Mutational analysis of a nanobody designed against an Enterococcus glycosyltransferase

The starting design was a 121-residue nanobody that sat against a partly helical surface of an Enterococcus glycosyltransferase, using all three complementarity-determining regions (CDRs) and part of its framework. All structures and binding changes described here came from a structure prediction model's assessment of each variant's interface, not from experiment. Residues are numbered sequentially along each chain, without an antibody numbering scheme.

Target sequence, possibly a single domain: MNILKSNTVTILLSTYNGEKYLVEQIESLIAQKDVEVNILVRDDGSTDATKKILSKYEKFGLIKWYTGKKLGPA

Starting nanobody: EVQLVESGGGLVQAGGSLRLSCAASGRTSYITVMGWFRQAPGKERTFVARIEMRGGRTYYADSVKGRFTISRDNAKNTVYLQMNSLKPEDTAIYYCAALAFESGDTVDDYWGQGTQVTVSS

This is the structural model for those sequences.
């Protein structure tokens, strides 16, 4: 009988040209020990290494991601 | 700079068991996750199982859940894949893989050479 109840949290992230910070952000979320974390990332049309980083995490099933519209205040 | 070496593949009859090993060396303290992928003849490489280095949380492809178990031995930097109730459709080259970060802004994937598993009917 499995009596453990896991807390599952879905984290929604938006990123744009986030290559300098994205790895640290994802790694901190994955490191949570008491919570099962599902990560969904919207890339807002990055032109740096952001999508390459996301693809590596996706290959290992650690995140899901997609490219959306670029939504800037301007 | 992570090197991965698989072992334990071979020929086994359907219903049998095998245990694969993957020894990691190099900068192993940076590894976030290790896992197994497989590639059947003429097919794309697909996910089998993974284990997170912090906390030991495991995940499995639906096709192997309940039959395969991934585990680790931190003292030896080794992960294992115990494969029970093997079926001919499990026949594939099995690859150990790791995802590691070296700094806050880089992440790289590393792959072993693969070990053949053949399940005869």
């Amino acid at each position: 009988m499995n009596i453990l109840k896991s807390n599952t949290v879905t984290i929604l992230l938006s990123t744009y040209n986030g290559e300098k910070y994205l790895v640290e952000q994802i790694e901190s979320l994955i490191a949570q020990k008491d919570v099962e974390v599902n990560i969904l990332v919207r890339d807002d049309g990055s032109t740096d290494a952001t999508k390459k980083i996301l693809s590596k995490y996706e290959k290992f099933g650690l995140i899901k991601w997609y490219t959306g519209k670029k939504l800037g205040p301007a | 700079e992570v090197q991965l070496v698989e072992s334990g593949g071979g020929l086994v009859q359907a219903g049998g068991s095998l245990r694969l090993s993957c020894a990691a060396s190099g900068r192993t303290s940076y590894i976030t996750v290790m896992g197994w992928f497989r590639q059947a003849p003429g097919k794309e490489r697909t996910f089998v199982a993974r284990i997170e280095m912090r906390g030991g949380r495991t995940y499995y492809a639906d096709s192997v859940k309940g039959r395969f178990t991934i585990s680790r031995d931190n003292a030896k930097n080794t992960v294992y894949l115990q494969m029970n109730s093997l079926k001919p459709e499990d026949t594939a080259i099995y690859y150990c893989a790791a995802l590691a970060f070296e700094s806050g802004d880089t992440v790289d994937d590393y792959w072993g050479q693969g070990t053949q598993v053949t399940v005869s009917s």

The target's Phe60 was surrounded by binder residues Val33, Phe37, Ala97, Leu99 and Asp109. In CDR3, Val107 lay against target Val23, Lys56 and Tyr57, while Asp108 and Asp109 formed salt bridges with Lys56 and Lys59. Thr32 of CDR1 hydrogen-bonded to target Glu27, and Arg50 and Arg57 of CDR2 to the target backbone. Each round was built on, and compared with, the best design so far, termed the parent sequence.

In round 1, the binder carrying Thr32Tyr + Leu99Val was computed to bind far less favorably than the parent sequence. The model could not place it reliably, so the new contacts were unknown. Tyrosine may have been too bulky beside target Glu27, or valine too short to replace leucine against Tyr57 and Phe60, but the two effects could not be separated.

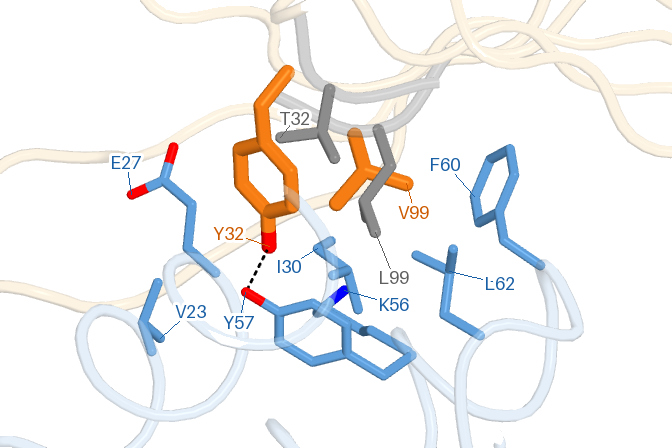
Thr32Tyr + Leu99Val near target Glu27, Tyr57 and Phe60, with old side chains in gray, new ones in orange and target residues in blue. Only one of the repeated predictions is pictured each time, with dashes for its possible hydrogen bonds; a bond that most other predictions lack is treated as absent in the text.

With Leu99Ile applied in round 2, predicted binding was reduced. Isoleucine still met target Tyr57 and Phe60, although elsewhere in CDR3 Asp105 lost contact with target Lys20. Because the two isomers differ only in where they branch, shape appeared to matter here beyond hydrophobicity.

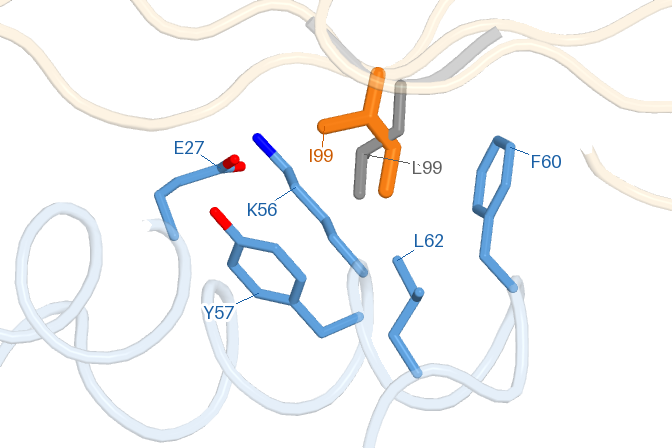
Leu99Ile with target Tyr57 and Phe60.

Per the model, binding after Leu99Gln in round 3 moved downward. Glutamine kept the target's Phe60, gave up Tyr57 and hydrogen-bonded to the Lys56 backbone. Binder Gly104 gained a backbone hydrogen bond to Glu24, but Asp108 lost its salt bridge and Asp109 left Phe60. The new polar contacts seemingly could not make up for leucine's fit against the aromatic pair.

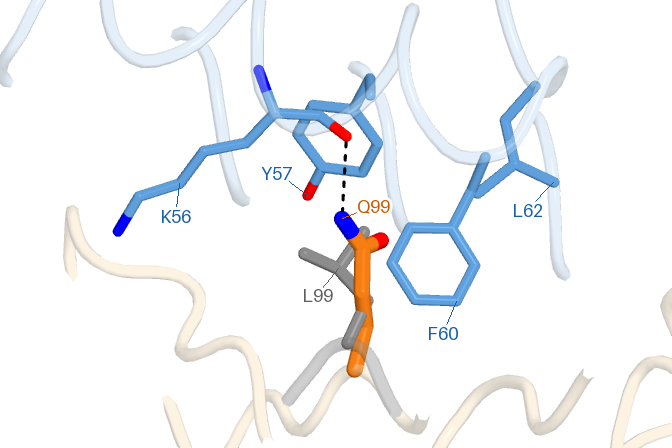
Leu99Gln with target Lys56, Tyr57 and Phe60.

The computed verdict on Arg54Gly, in round 4, was that binding held steady. This CDR2 arginine had rested on target Ala31, whereas glycine made no lasting contact, suggesting that the long side chain had contributed little. The parent sequence was retained.

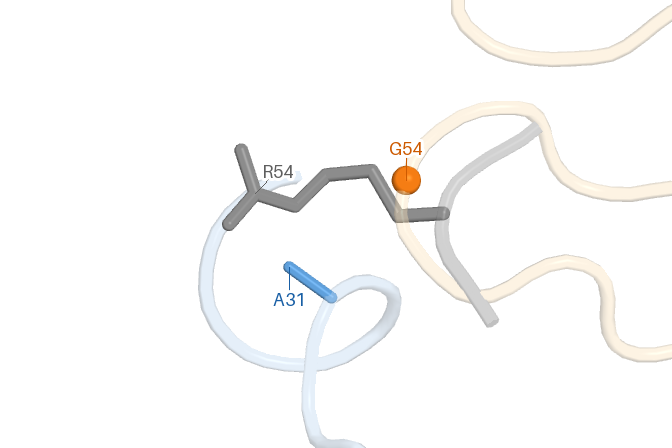
Arg54Gly with target Ala31.

One would expect the Phe101Leu variant of round 5 to bind more tightly than the parent sequence. In CDR3, phenylalanine had touched target Val23 and Glu27, while leucine touched only Glu27. Binder Arg57 also gained a hydrogen bond to the Ile30 backbone. The smaller aliphatic side chain may have let the nanobody settle better against this helix, and the mutation was carried forward.

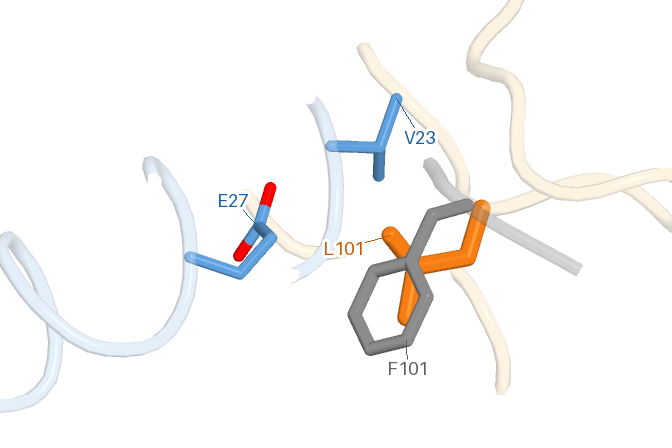
Phe101Leu with target Val23 and Glu27.

Once Val107Pro was introduced in round 6, the modelled binder held the target far more loosely. Proline kept Lys56, Tyr57 and the backbone hydrogen bond to Lys56, but exchanged target Val23 for Ile53. Binder Leu101 picked up Val23, while Thr32 no longer packed against Glu27 and Asp105 left Lys20. Proline restricts the backbone, so it may have shifted CDR3 and disturbed contacts beyond its own.

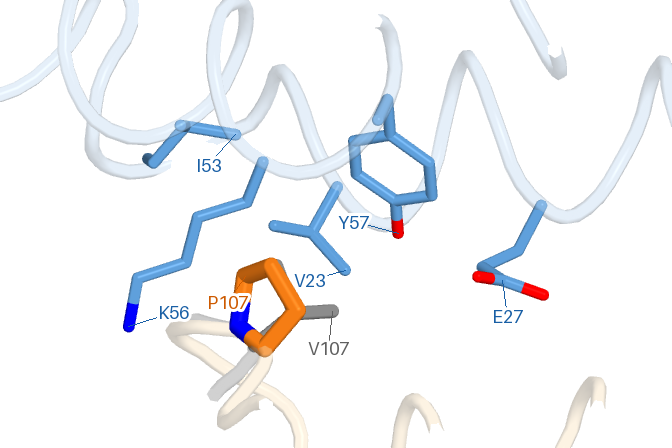
Val107Pro with target Val23, Ile53, Lys56 and Tyr57.

In round 7, Tyr59Phe + Leu99Met was computed to bind less favorably than the parent sequence. Without its hydroxyl, CDR2 residue 59 only grazed target Glu36, against which tyrosine had rested. Methionine reached target Lys56 and Leu62 as well as Tyr57 and Phe60, while binder Val33 lost Leu62. The wider reach brought no net benefit, although either mutation could have caused the decline.

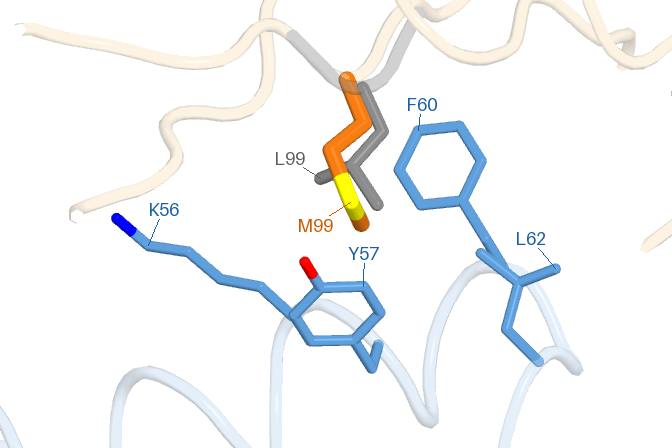
Leu99Met with target Lys56, Tyr57, Phe60 and Leu62.

With Glu52Leu applied in round 8, predicted binding was enhanced. The CDR2 glutamate had made only marginal contact with target Ile30 and Leu62, whereas leucine packed against Ile30. Binder Phe47 also gained target Phe60, and binder Tyr59 gained Gly61. Replacing a charge with a nonpolar group beside two hydrophobic residues plausibly explained the gain, and Leu52 joined the parent sequence.

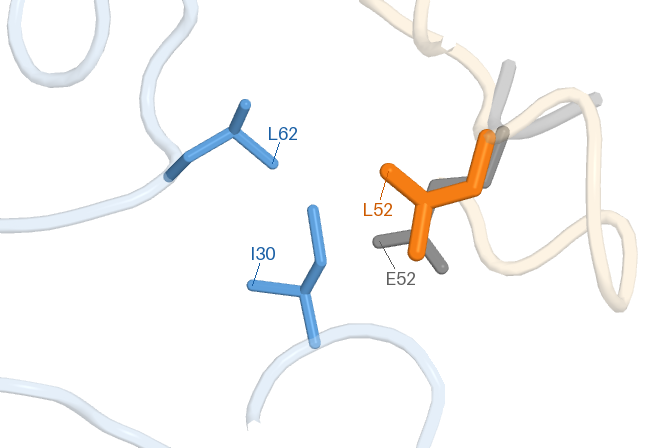
Glu52Leu with target Ile30 and Leu62.

Per the model, Thr32Ser + Asp108Ser in round 9 moved binding neither up nor down. Ser32 kept the hydrogen bond to target Glu27 without threonine's packing, and Ser108 merely brushed Lys56 in place of a salt bridge. Both losses seemed tolerable, perhaps because binder Asp109 by now also paired with Lys56. Neither mutation was kept.

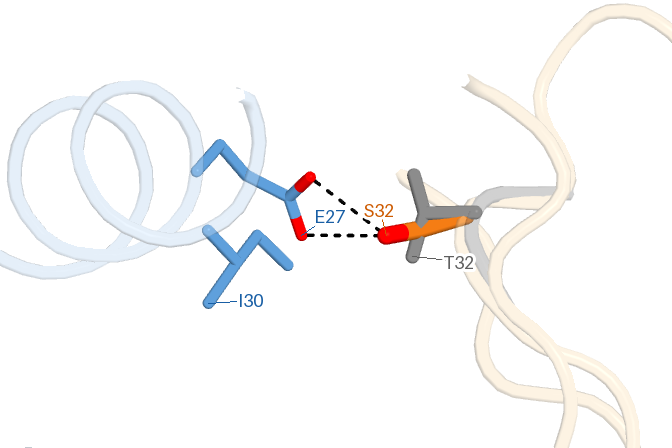
Thr32Ser with target Glu27 and Ile30.

Round 10 applied Val107Pro to the updated parent sequence, and the computed verdict was that binding worsened. Proline again exchanged target Val23 for Ile53, with binder Leu101 taking up Val23. This time Thr32 lost its hydrogen bond to Glu27 and Asp108 its salt bridge. Round 9 had tolerated loss of that bridge, so a constrained loop remained the likelier explanation.

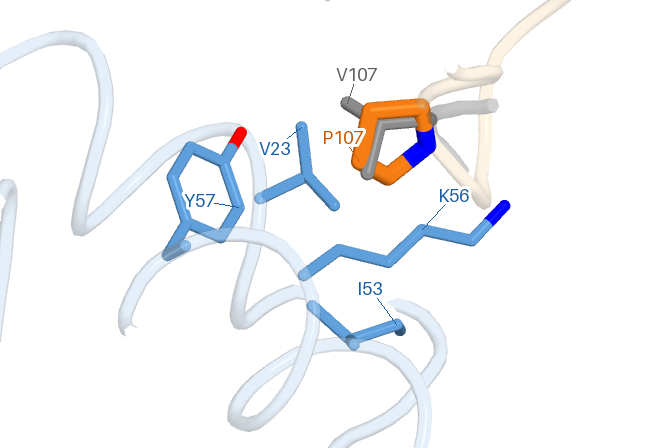
Val107Pro with target Val23, Ile53, Lys56 and Tyr57.

One would expect Thr32Ile + Asp109Asn, from round 11, to bind about as tightly as the parent sequence. Ile32 lay against target Glu27 but could not hydrogen-bond through its side chain. Asn109 still touched Lys56, but lost the salt bridges to Lys56 and Lys59 and the contact with Phe60. These polar interactions appeared dispensable, as exposed ones often are when water competes for them. The parent sequence stood.

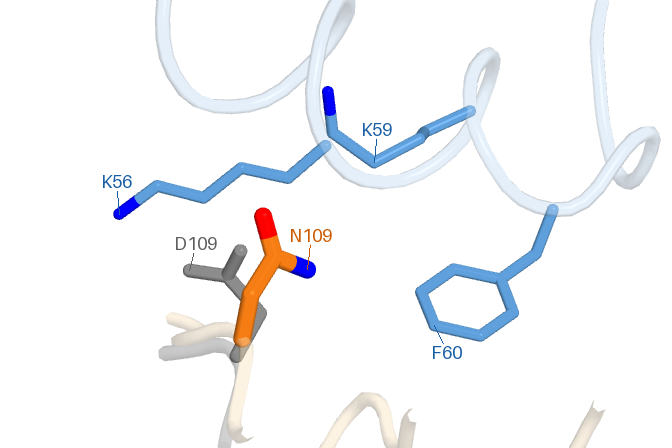
Asp109Asn with target Lys56, Lys59 and Phe60.

Once Arg50Glu + Leu101Ile was in place in round 12, the modelled binder held the target much as before. Arginine had hydrogen-bonded to the backbone of target Phe60 and Gly61 and touched Leu62, whereas glutamate only rested on Phe60. Ile101 added Val23 to its Glu27 contact. Binder Phe37, Phe47 and Tyr59 lost target Lys59, Phe60 and Gly61, respectively. The contacts did not explain why so much loss was tolerated, and the pair was not kept.

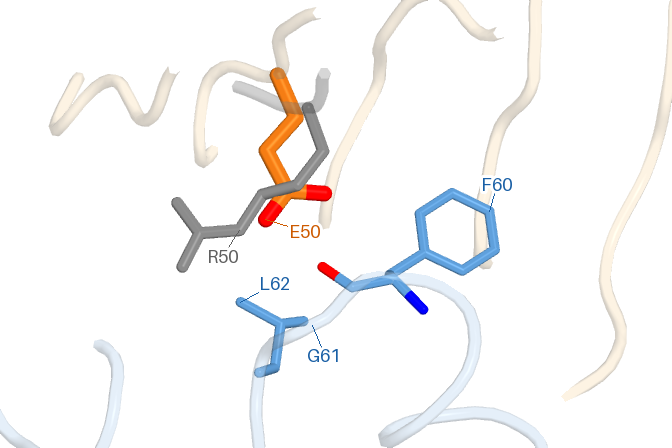
Arg50Glu with target Phe60, Gly61 and Leu62.

In round 13, the binder carrying Val33Ala + Gly55Thr was computed to bind more favorably than the parent sequence. In CDR1, alanine largely withdrew from target Phe60 and Leu62, while in CDR2 threonine reached Ala31, which glycine had not engaged. Binder Leu52 gained Leu62, and Arg57 gained a hydrogen bond to the backbone of target Lys33. Alanine may have made room for Leu52 as threonine extended the interface, but neither was tested alone. Both were carried forward.

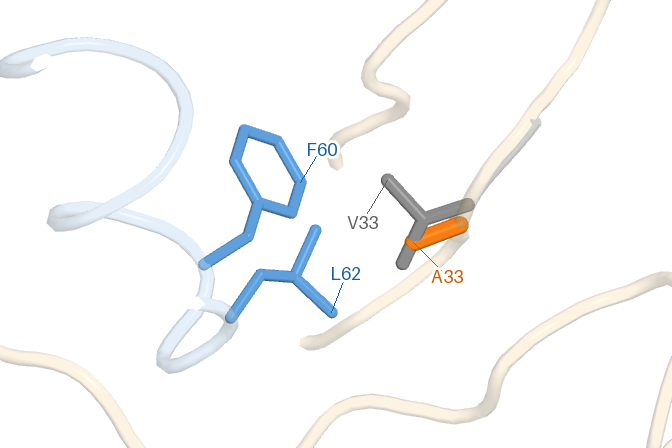
Val33Ala with target Phe60 and Leu62.

With Leu99Thr + Thr106Asp applied in round 14, predicted binding was sharply reduced, and no dependable bound arrangement emerged. Leu99 had covered target Lys56, Tyr57 and Phe60, while Thr106 had skimmed Val23 and Ile53. A short polar residue against the aromatic rings, a charge near the aliphatic pair, or both could have been responsible.

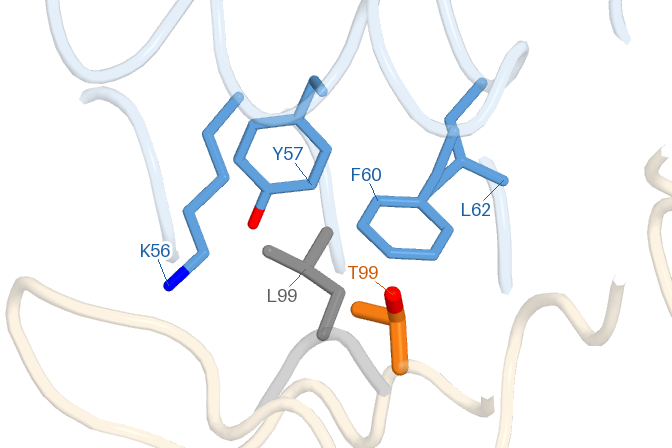
Leu99Thr with target Lys56, Tyr57, Phe60 and Leu62.

Per the model, Thr32Ile alone in round 15 left binding essentially level, and it was not adopted. Isoleucine again preserved the packing against target Glu27 without the hydrogen bond. Together with round 9, this suggested that either kind of contact could suffice.

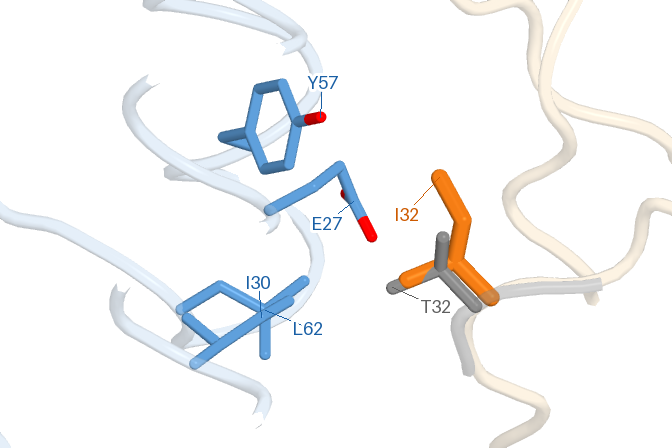
Thr32Ile with target Glu27 and Ile30.

The computed verdict on Arg57Gln + Leu99Tyr, in round 16, was that binding worsened greatly. Gln57 kept target Glu36 but lost arginine's contact with Lys33 and its hydrogen bonds to the Gln32 and Lys33 backbone. Tyr99 retained leucine's partners, added Leu62 and hydrogen-bonded to the backbone of target Tyr57. Binder Ala33 and Arg50 gained packing against Phe60, and Val107 a backbone hydrogen bond to Lys56. However, Leu52 left Leu62, and Thr32 and Arg50 lost their hydrogen bonds to Glu27 and Phe60. The larger ring may have crowded the site, although removing the arginine could also have been costly.

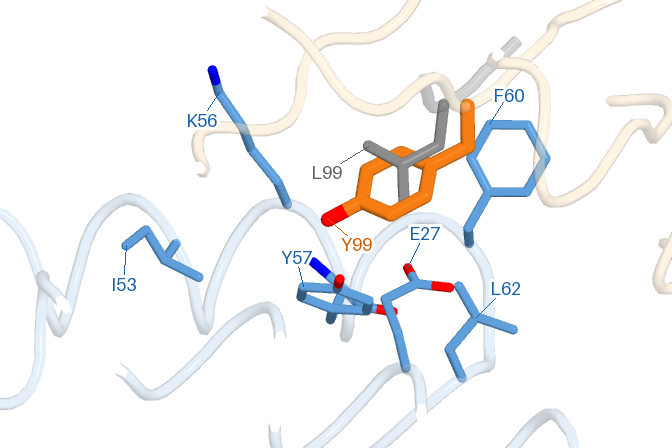
Leu99Tyr with target Lys56, Tyr57, Phe60 and Leu62.

One would expect the Leu52Val variant of round 17 to bind about as tightly as the parent sequence. Valine kept target Ile30 but fell short of Leu62, which binder Ala33 took up, while Thr32 gained Ile30. A smaller nonpolar residue thus seemed adequate here, but offered no reason to replace leucine.

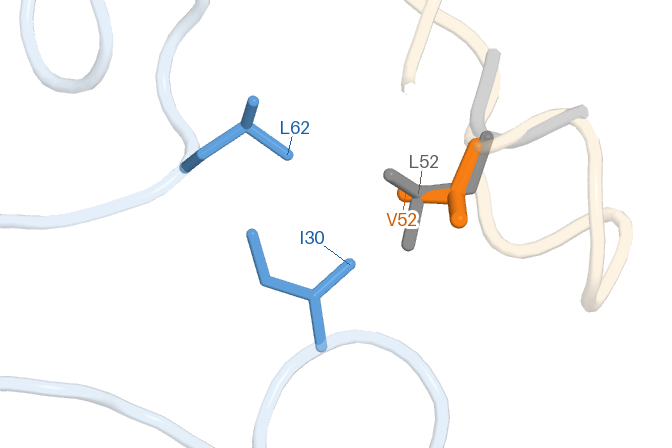
Leu52Val with target Ile30 and Leu62.

The best design overall was that of round 13, combining Val33Ala + Glu52Leu + Gly55Thr + Phe101Leu. It was predicted to bind far better than the starting design, and its interface was modelled with confidence.

Final nanobody: EVQLVESGGGLVQAGGSLRLSCAASGRTSYITAMGWFRQAPGKERTFVARILMRTGRTYYADSVKGRFTISRDNAKNTVYLQMNSLKPEDTAIYYCAALALESGDTVDDYWGQGTQVTVSS

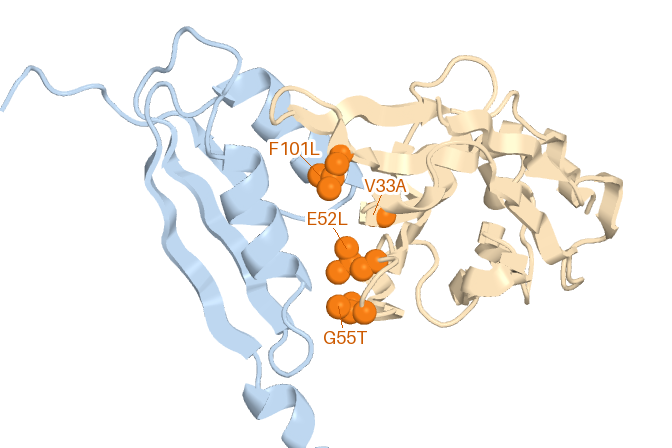
The final complex, with the target in pale blue, the binder in pale orange and the side chains that differ from the start as orange spheres.

Taken together, the predictions favored a closely fitted nonpolar interface around the target's Tyr57 and Phe60. On the binder, this meant leucine at 99 and valine at 107, with framework Phe37 and Phe47 also meeting Phe60. They further favored an aliphatic residue at 52 against target Ile30, leucine over phenylalanine at 101, and Ala33 together with Thr55. Arg57 hydrogen-bonded to the target backbone, although its contribution was never isolated. Position 32 accepted serine, threonine or isoleucine, and Arg50, Arg54, Asp108 and Asp109 were each replaced in some variant without a net predicted cost. The changes to avoid were proline at 107, a return to glutamate at 52, and departures from leucine at 99, where isoleucine and glutamine each lowered predicted binding alone and every other replacement belonged to a poorer variant.